# A nanobody against melanoma-associated antigen B3

The surface that the nanobody covered on melanoma-associated antigen B3, from Cricetidae, was mostly helical, with hydrophobic side chains bordered by charged ones. All structures and binding outcomes described here were computed, not measured.

Target sequence: MIAKKVMALLWCLLHNYYMKQPSTKEEMLKVITKKYENDFPEIFRKASVKLEEAFAMEVREVNSSEPSYNLISKLKLPNNGRIRAGKGLPKTGFLMSVLSIIFVSGNCASEEDIWKILKKRQIYPGKKHRIFGEPRKLMTHYFVKLKYLEFRQVANSDPPRYEFLWGPQAYAEISKIKVLEFLAKINQTTPSAIADIYFKSLKNEQE

Starting nanobody: EVQLVESGGGLVQAGGSLRLSCVASGITISNSVLAWYRQPPGNERDWVATIIGDFELYADSVKGRFTVSRDNAKNTLYLQMNSLEPEDTATYYCWDILREIWGQGTLVTVSS

Modelled complex:
């Protein structure tokens, strides 16, 4: 069915992002099979929407000898959204979610309020996430180091409670329009569900 | 045409309560991200509360005293304000974050 082909194409794009290589149209047509070849534009559009909604990654055509596509971080993060230069999965969608929650909370959000919203999307501070790794460390260390987030202890809090703000890099890079566009699409696609499909597909390839 | 109309403001003694309403037309509030802001006399607008999906978010200065809610059937956003203090004196505005549309405001005065 079309829905299964959308997920297969999404897997193809995400896997090639992980491998740091483009996805060719020829490869993508093989993934959806000849039966669905005339449906490729619809399948490709739907897969692209899901990648944007879940990961804040844009599908962009590259200049090459054949039609091919890369996933590009919608934020100018180092390593195109990975936390390291090597292979990896994108962290951009996590950052955009946190920045959006801060924005709608009068530009300052308590850590508790951020987790209240993220937990509904199966993103937890004390559990590793298959795509995002250690979400609290991303918030408190990685994105603070990159100046996208700032956090501070709430005055006189005992036990210590923290609140988060946009850092100077977020203000320099992210327009009000980008936040509004992300909010309008907010999380119709669960990153955890995509992770389950992706890692299941990797096991099947190893056999 | 999208409009937001606030009402329910007035004069109240410290410790009292008021309920503000924001009636929306031209939009469906269940699909919107809506907020209350307030502007104290001679000051800038300050964030008070936001309702997004099933979540309510509050500024620290009003937590425990104010409650934001909505009635989708009446297309109305509410702000219940309890234990009012003179520092709560302000013009209160309803704001649709996604459309960047403000209401005209309703004045709340809290006397000591």
């Amino acid at each position: 069915m079309i829905a299964k082909k959308v997920m297969a194409l999404l897997w193809c794009l995400l896997h090639n992002y992980y491998m740091k290589q483009p996805s060719t149209k020829e490869e993508m047509l093989k993934v959806i099979t000849k039966k669905y070849e005339n449906d490729f534009p619809e399948i490709f559009r739907k897969a692209s929407v899901k990648l944007e909604e879940a990961f804040a990654m844009e599908v962009r055509e590259v200049n090459s000898s054949e039609p091919s596509y890369n996933l590009i971080s919608k934020l100018k993060l180092p390593n195109n959204g990975r936390i390291r230069a090597g292979k990896g999965l994108p962290k951009t969608g996590f950052l955009m979610s946190v920045l959006s929650i801060i924005f709608v909370s009068g530009n300052c959000a308590s850590e508790e309020d951020i987790w209240k919203i993220l937990k509904k999307r199966q993103i937890y501070p004390g559990k590793k996430h298959r795509i995002f790794g250690e979400p609290r460390k991303l918030m408190t260390h990685y994105f603070v180091k990159l100046k996208y987030l700032e956090f501070r202890q709430v005055a006189n809090s005992d036990p210590p409670r923290y609140e988060f703000l946009w850092g100077p890099q977020a203000y320099a890079e992210i327009s009000k329009i980008k936040v509004l566009e992300f909010l309008a699409k907010i999380n119709q696609t669960t990153p955890s569900a995509i992770a389950d499909i992706y890692f299941k597909s990797l096991k099947n390839e190893q056999e | 045409e999208v409009q937001l109309v606030e009402s329910g403001g007035g004069l109240v003694q410290a410790g009292g309560s008021l309920r503000l309403s924001c009636v929306a037309s031209g939009i469906t509030i269940s699909n919107s991200v809506l907020a209350w802001y307030r502007q104290p006399p001679g000051n800038e607008r300050d964030w008070v509360a936001t309702i997004i999906g099933d979540f309510e978010l509050y500024a620290d200065s009003v937590k425990g005293r104010f409650t934001v809610s909505r009635d989708n059937a009446k297309n109305t956003l509410y702000l219940q304000m309890n234990s009012l203090e003179p520092e709560d004196t302000a013009t209160y505005y309803c704001w649709d974050i996604l459309r960047e549309i403000w209401g005209q405001g309703t004045l709340v005065t809290v006397s000591s």

Numbering runs sequentially along each chain, without an antibody numbering scheme. Every replacement was made in the binder, and each variant was built on and compared with the incumbent, the best design up to that point.

## The CDR2 loop and its neighbours

The first variant was I52T+L57F+I97V. Binder I52 had grazed target L183, L57 had rested against target D113, and I97 in CDR3 had covered target F103 and V104. The variant was predicted to lower affinity sharply. No reliable pose emerged, so the loss could not be traced to any one replacement.

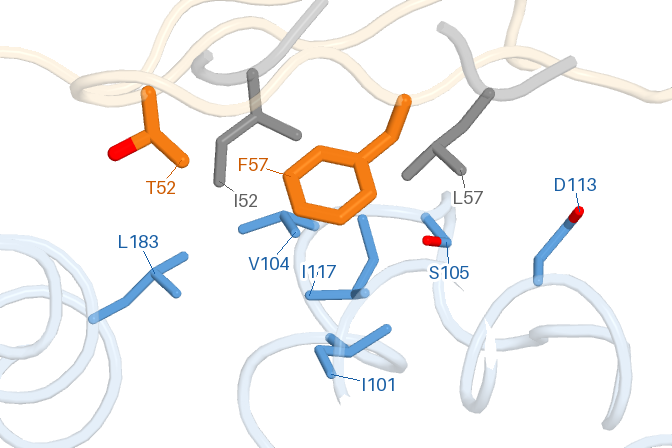
L57F and I52T are shown near target V104, D113, I117 and L183, with old side chains in gray, new ones in orange and target residues in blue. Only one of the repeated predictions is pictured each time, with dashes for its possible hydrogen bonds; only those that persist from model to model count as bonds in the text.

In I52P+F55N+E56S, binder I52 was replaced along with F55, which had lain against target K116, I117 and K120, and E56, which had a backbone hydrogen bond with target K116. The predicted hold on the target was far looser, again without a dependable pose. Proline restricts a loop and asparagine offers much less hydrophobic surface than phenylalanine, but neither effect was isolated.

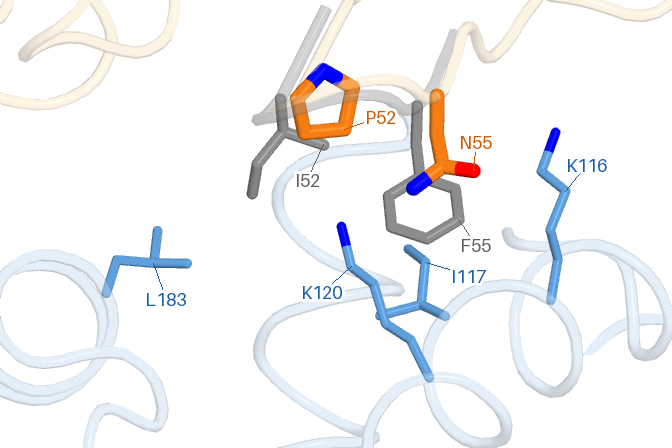
F55N and I52P are laid onto the earlier design's pose, beside target K116, I117, K120 and L183.

## CDR1 and the tip of CDR2

V33I lengthened a CDR1 side chain that had only brushed target V104. Under this replacement, predicted binding was better, and the variant became the incumbent. The isoleucine packed against both V104 and L183 of the target, suggesting that one extra carbon filled a gap between two hydrophobic residues.

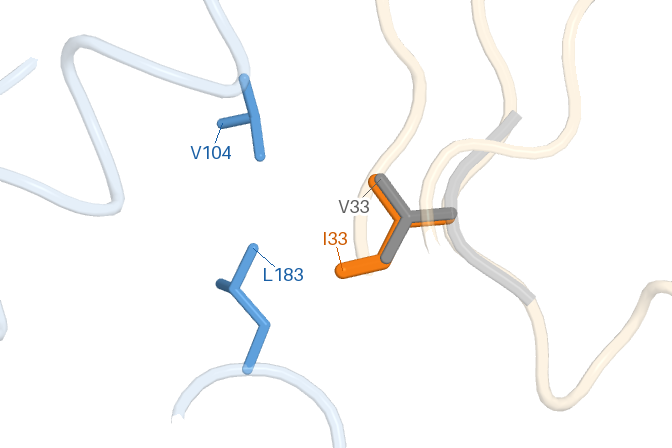
V33I is shown with target V104 and L183.

Next came N31Q+I52N+D54W. Binder N31 and I52 had no steady target contact in the incumbent, while D54 formed a salt bridge with target K120. With these three introduced, modelled binding improved, and all were carried forward.

Binder Q31 made a backbone hydrogen bond with target N187, N52 hydrogen-bonded to the same residue, and I33 shifted from target V104 toward it. Binder W54 packed against target I117, K120 and P191 and made a backbone hydrogen bond with K120, while F55 traded target K116 and K120 for V104. A large ring can lie along the hydrocarbon stem of a lysine, which may have offset the lost salt bridge, although the credit belonged to the three replacements together.

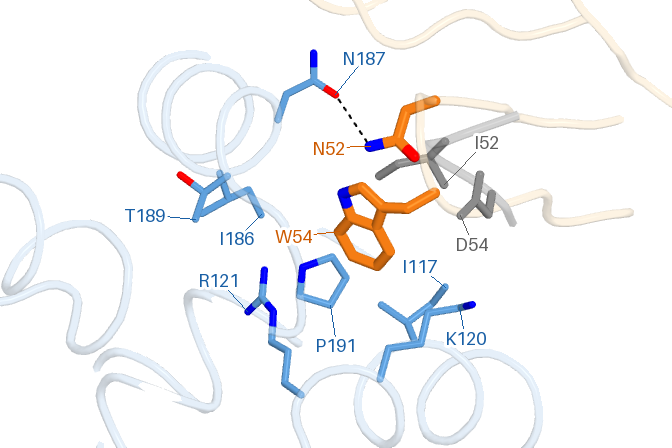
D54W and I52N are shown among target I117, K120, N187 and P191.

## CDR3 and the flanks of the interface

L98F put an aromatic ring where the binder's leucine had touched target L183 and A184. According to the prediction, this variant bound far worse than the incumbent. The ring met target L180 and A184 but not L183, and distant contacts disappeared, including the hydrogen bonds from binder Q31 to target N187 and from framework W47 to target V104. The bulkier residue may have nudged the whole nanobody out of position.

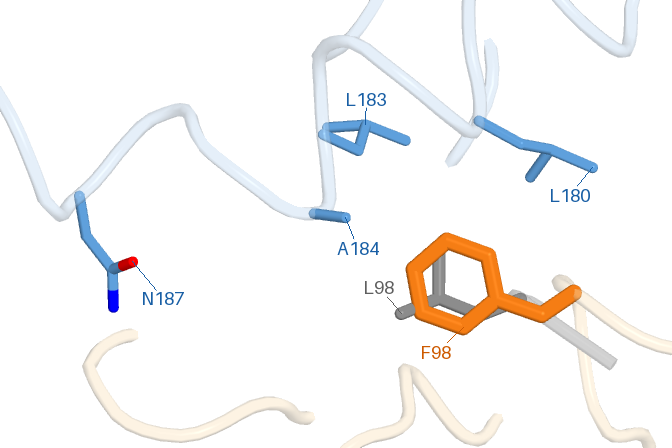
L98F is shown against target L180, L183, A184 and N187.

Q31Y+L57Y+E100Y placed a tyrosine in each loop. Binder Q31 had bonded to target N187, L57 had covered target D113 and I117, and E100 had paired with target K176 while touching L180. The combination was computed to be strongly affinity-lowering. It gave no trustworthy pose, leaving added bulk and the lost charge pair as possible causes.

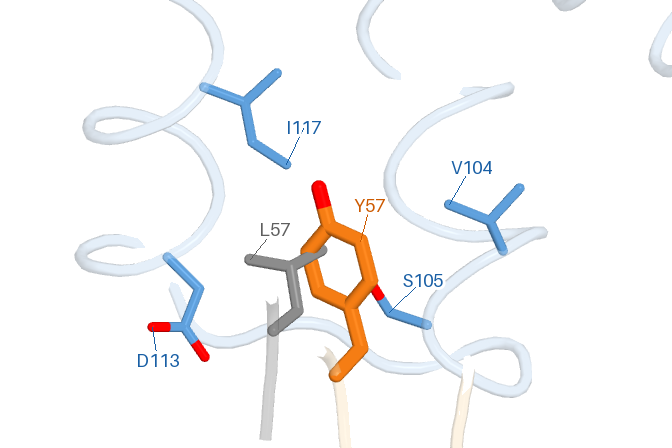
L57Y is shown near target V104, S105, D113 and I117.

## CDR1 positions 32 and 33

S32Q enlarged a binder serine that had been in only faint contact with target N187. Its predicted effect was a much looser hold. The glutamine found no steady partner, and binder Q31, I33 and N52 all lost their contacts with target N187. A long side chain here probably disturbed how its neighbours were presented.

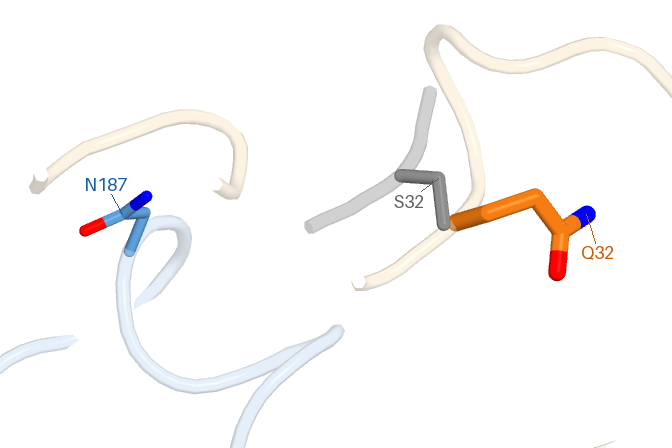
S32Q is shown beside target N187.

S32A removed the hydroxyl from that same serine at the edge of target N187. Under S32A, computed binding was better, and this became the incumbent. The alanine also only grazed N187, so the contacts did not explain the gain. Taken with the glutamine result, it suggested a preference for a small, nonpolar residue.

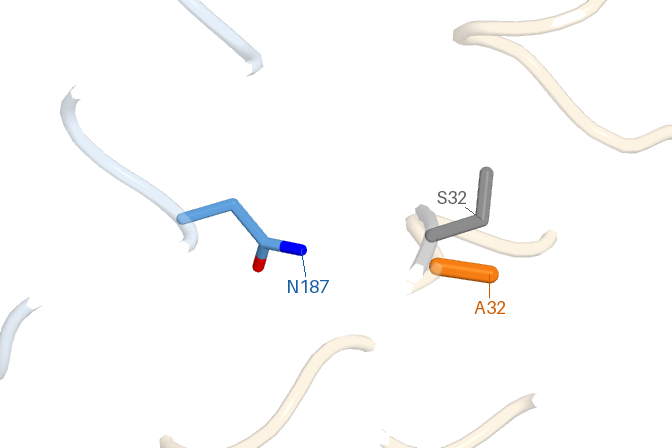
S32A is shown beside target N187.

I33Y replaced the binder isoleucine that now lay against target L183 and N187. When it entered the incumbent, predicted binding was greatly weakened. The tyrosine reached target V104 and L183, but binder Q31 and N52 lost their hydrogen bonds with target N187. Valine had apparently underfilled this space, whereas tyrosine seemed to overfill it.

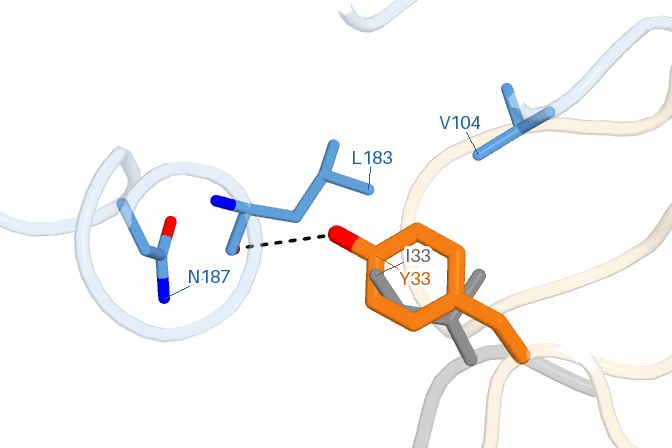
I33Y is shown with target V104, L183 and N187.

## Hydrophobic contacts across the loops

I33V+F55Q+L57R altered three nonpolar contacts: binder I33 with target L183 and N187, F55 with target V104 and I117, and L57 with target D113 and I117. The prediction put its binding far below the incumbent's, and no convincing pose was found. Arginine could in principle have paired with target D113, but the variant also undid the earlier gain at position 33 and stripped away hydrophobic surface.

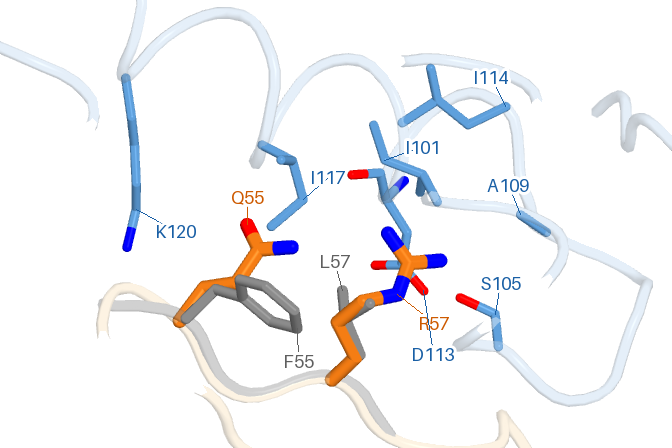
L57R and F55Q are laid onto the earlier design's pose, near target D113, I117 and K120.

L98R brought a positive charge to the binder position resting on target L183 and A184. It was predicted to reduce affinity severely. The arginine only skimmed target L180 and A184. Binder W54 gained contacts, but Q31 and I33 lost target N187 and W47 lost its bond to target V104. A long, charged side chain seemed poorly suited to this nonpolar patch.

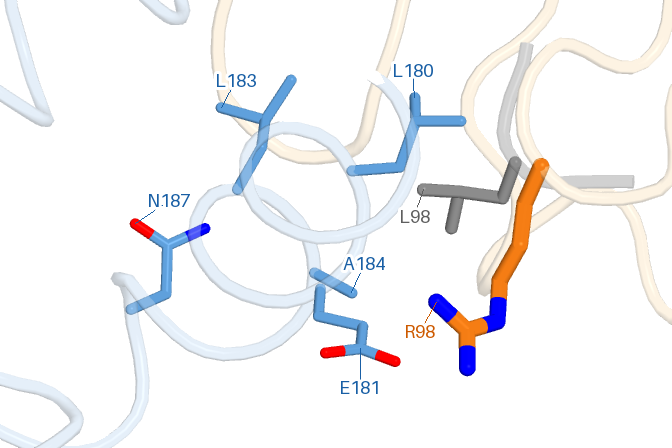
L98R is shown near target L180, E181, L183 and A184.

L98W put the largest aromatic side chain in place of the same leucine over target L183 and A184. The modelled hold was far looser, and the pose was uncertain. With phenylalanine and arginine also faring badly, the likeliest reading was that this site had little room beyond leucine.

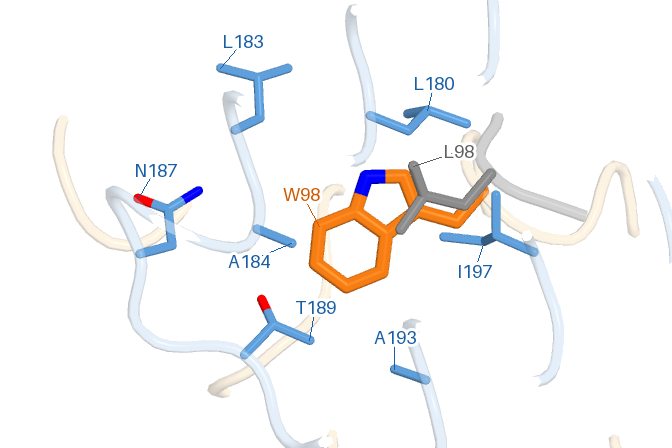
L98W is shown among target L180, L183, A184 and N187.

## The CDR2 face

L57H replaced the binder leucine lying over target D113 and I117. With histidine there, predicted binding was much worse. The new residue kept both contacts and added a hydrogen bond to target S105, but binder W54 lost its packing against target K120, and E56 lost its backbone bond with target K116. The new bond may have come at the cost of the loop's overall fit.

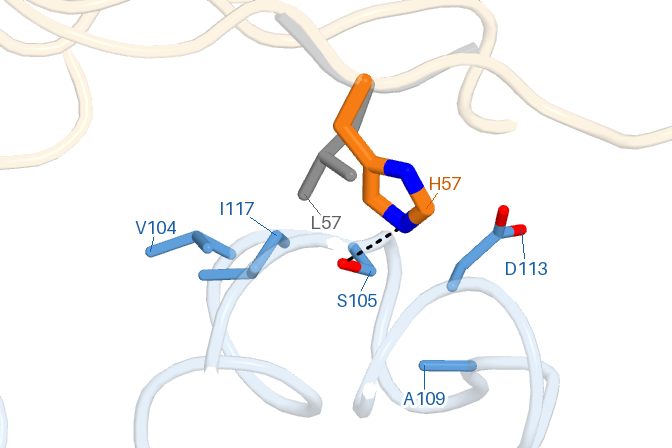
L57H is shown with target S105, D113 and I117.

N52L exchanged the binder asparagine bonded to target N187 for a nonpolar residue of similar size. Its introduction greatly weakened computed binding. The leucine made only glancing contact with target V104, I117 and N187, and binder W54 lost its contact with target I117 and its bond with K120. The asparagine's amide probably helped anchor the loop.

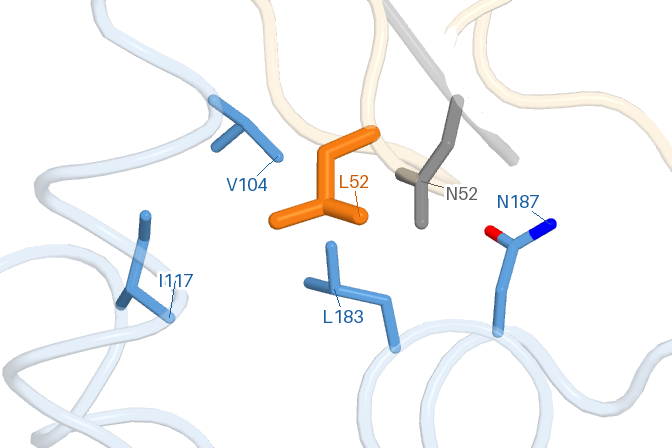
N52L is shown with the old binder laid onto the new pose, near target V104, I117, L183 and N187.

F55Q+E56Y+E100D changed binder F55, which had covered target V104 and I117, E56, with its backbone bond to target K116, and E100, which had engaged target K176 and L180. By the prediction, it bound far worse than the incumbent. Binder Q55 touched target I117 and K120 but not V104, Y56 had no steady partner, and D100 kept the salt bridge but no longer reached target L180. Binder N52 also lost its bond with target N187. Several small losses may have added up.

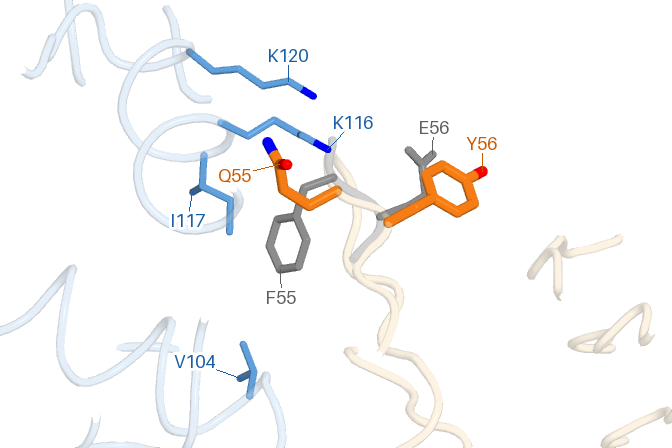
F55Q and E56Y are shown near target V104, K116, I117 and K120.

F55I put a branched aliphatic residue in place of the binder ring over target V104 and I117. This variant was predicted to be strongly affinity-lowering. The isoleucine kept both contacts and added target L183, yet binder Q31, I33 and N52 all lost target N187, and binder D60 came close to the like-charged target D113. Hydrophobicity alone seemed insufficient, and the ring's flat shape may have set how the nanobody sat.

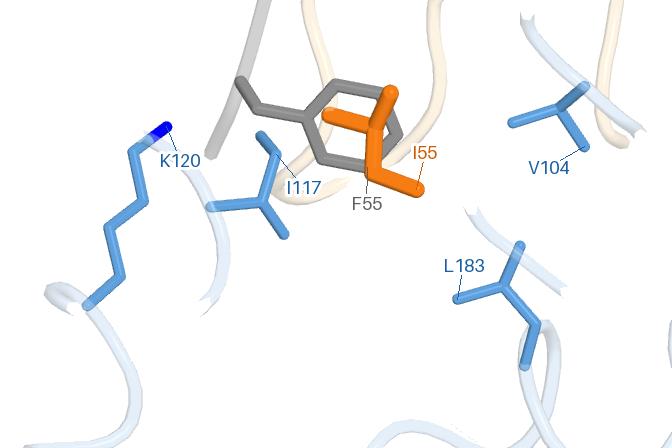
F55I is shown among target V104, I117, K120 and L183.

## The assembled interface

The best design carried N31Q+S32A+V33I+I52N+D54W. It was predicted to bind far better than the starting nanobody, with a confidently modelled interface.

Final nanobody: EVQLVESGGGLVQAGGSLRLSCVASGITISQAILAWYRQPPGNERDWVATINGWFELYADSVKGRFTVSRDNAKNTLYLQMNSLEPEDTATYYCWDILREIWGQGTLVTVSS

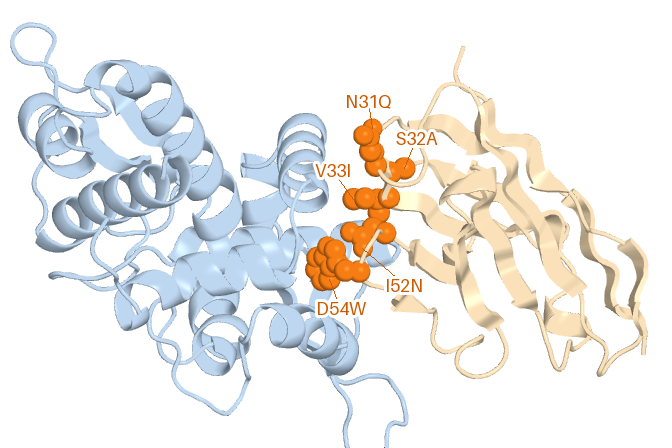
The whole final complex is shown with the target in pale blue, the binder in pale orange and side chains that differ from the start as orange spheres.

The predictions favored closely fitted hydrophobic residues over target F103, V104, I117, L183 and A184. On the binder, that meant isoleucine at 33, phenylalanine at 55 and leucine at 57 and 98, supported by I97. They also favored hydrogen bonds to target N187 from binder Q31 and N52, with a small alanine at 32. Tryptophan at 54 covered target I117, K120 and P191, although neither it nor Q31 was tested alone.

The favored design also had binder W47 and T50 bonded to the backbone of target V104, a backbone bond from E56 to target K116, and salt bridges from E100 to target K176 and from K63 to target D113. The predictions argued against oversized residues at binder positions 32, 33 and 98, histidine at 57, leucine at 52 and loss of the ring at 55. Above all, they disfavored gaining a local contact at the expense of the hydrogen bonds around target N187.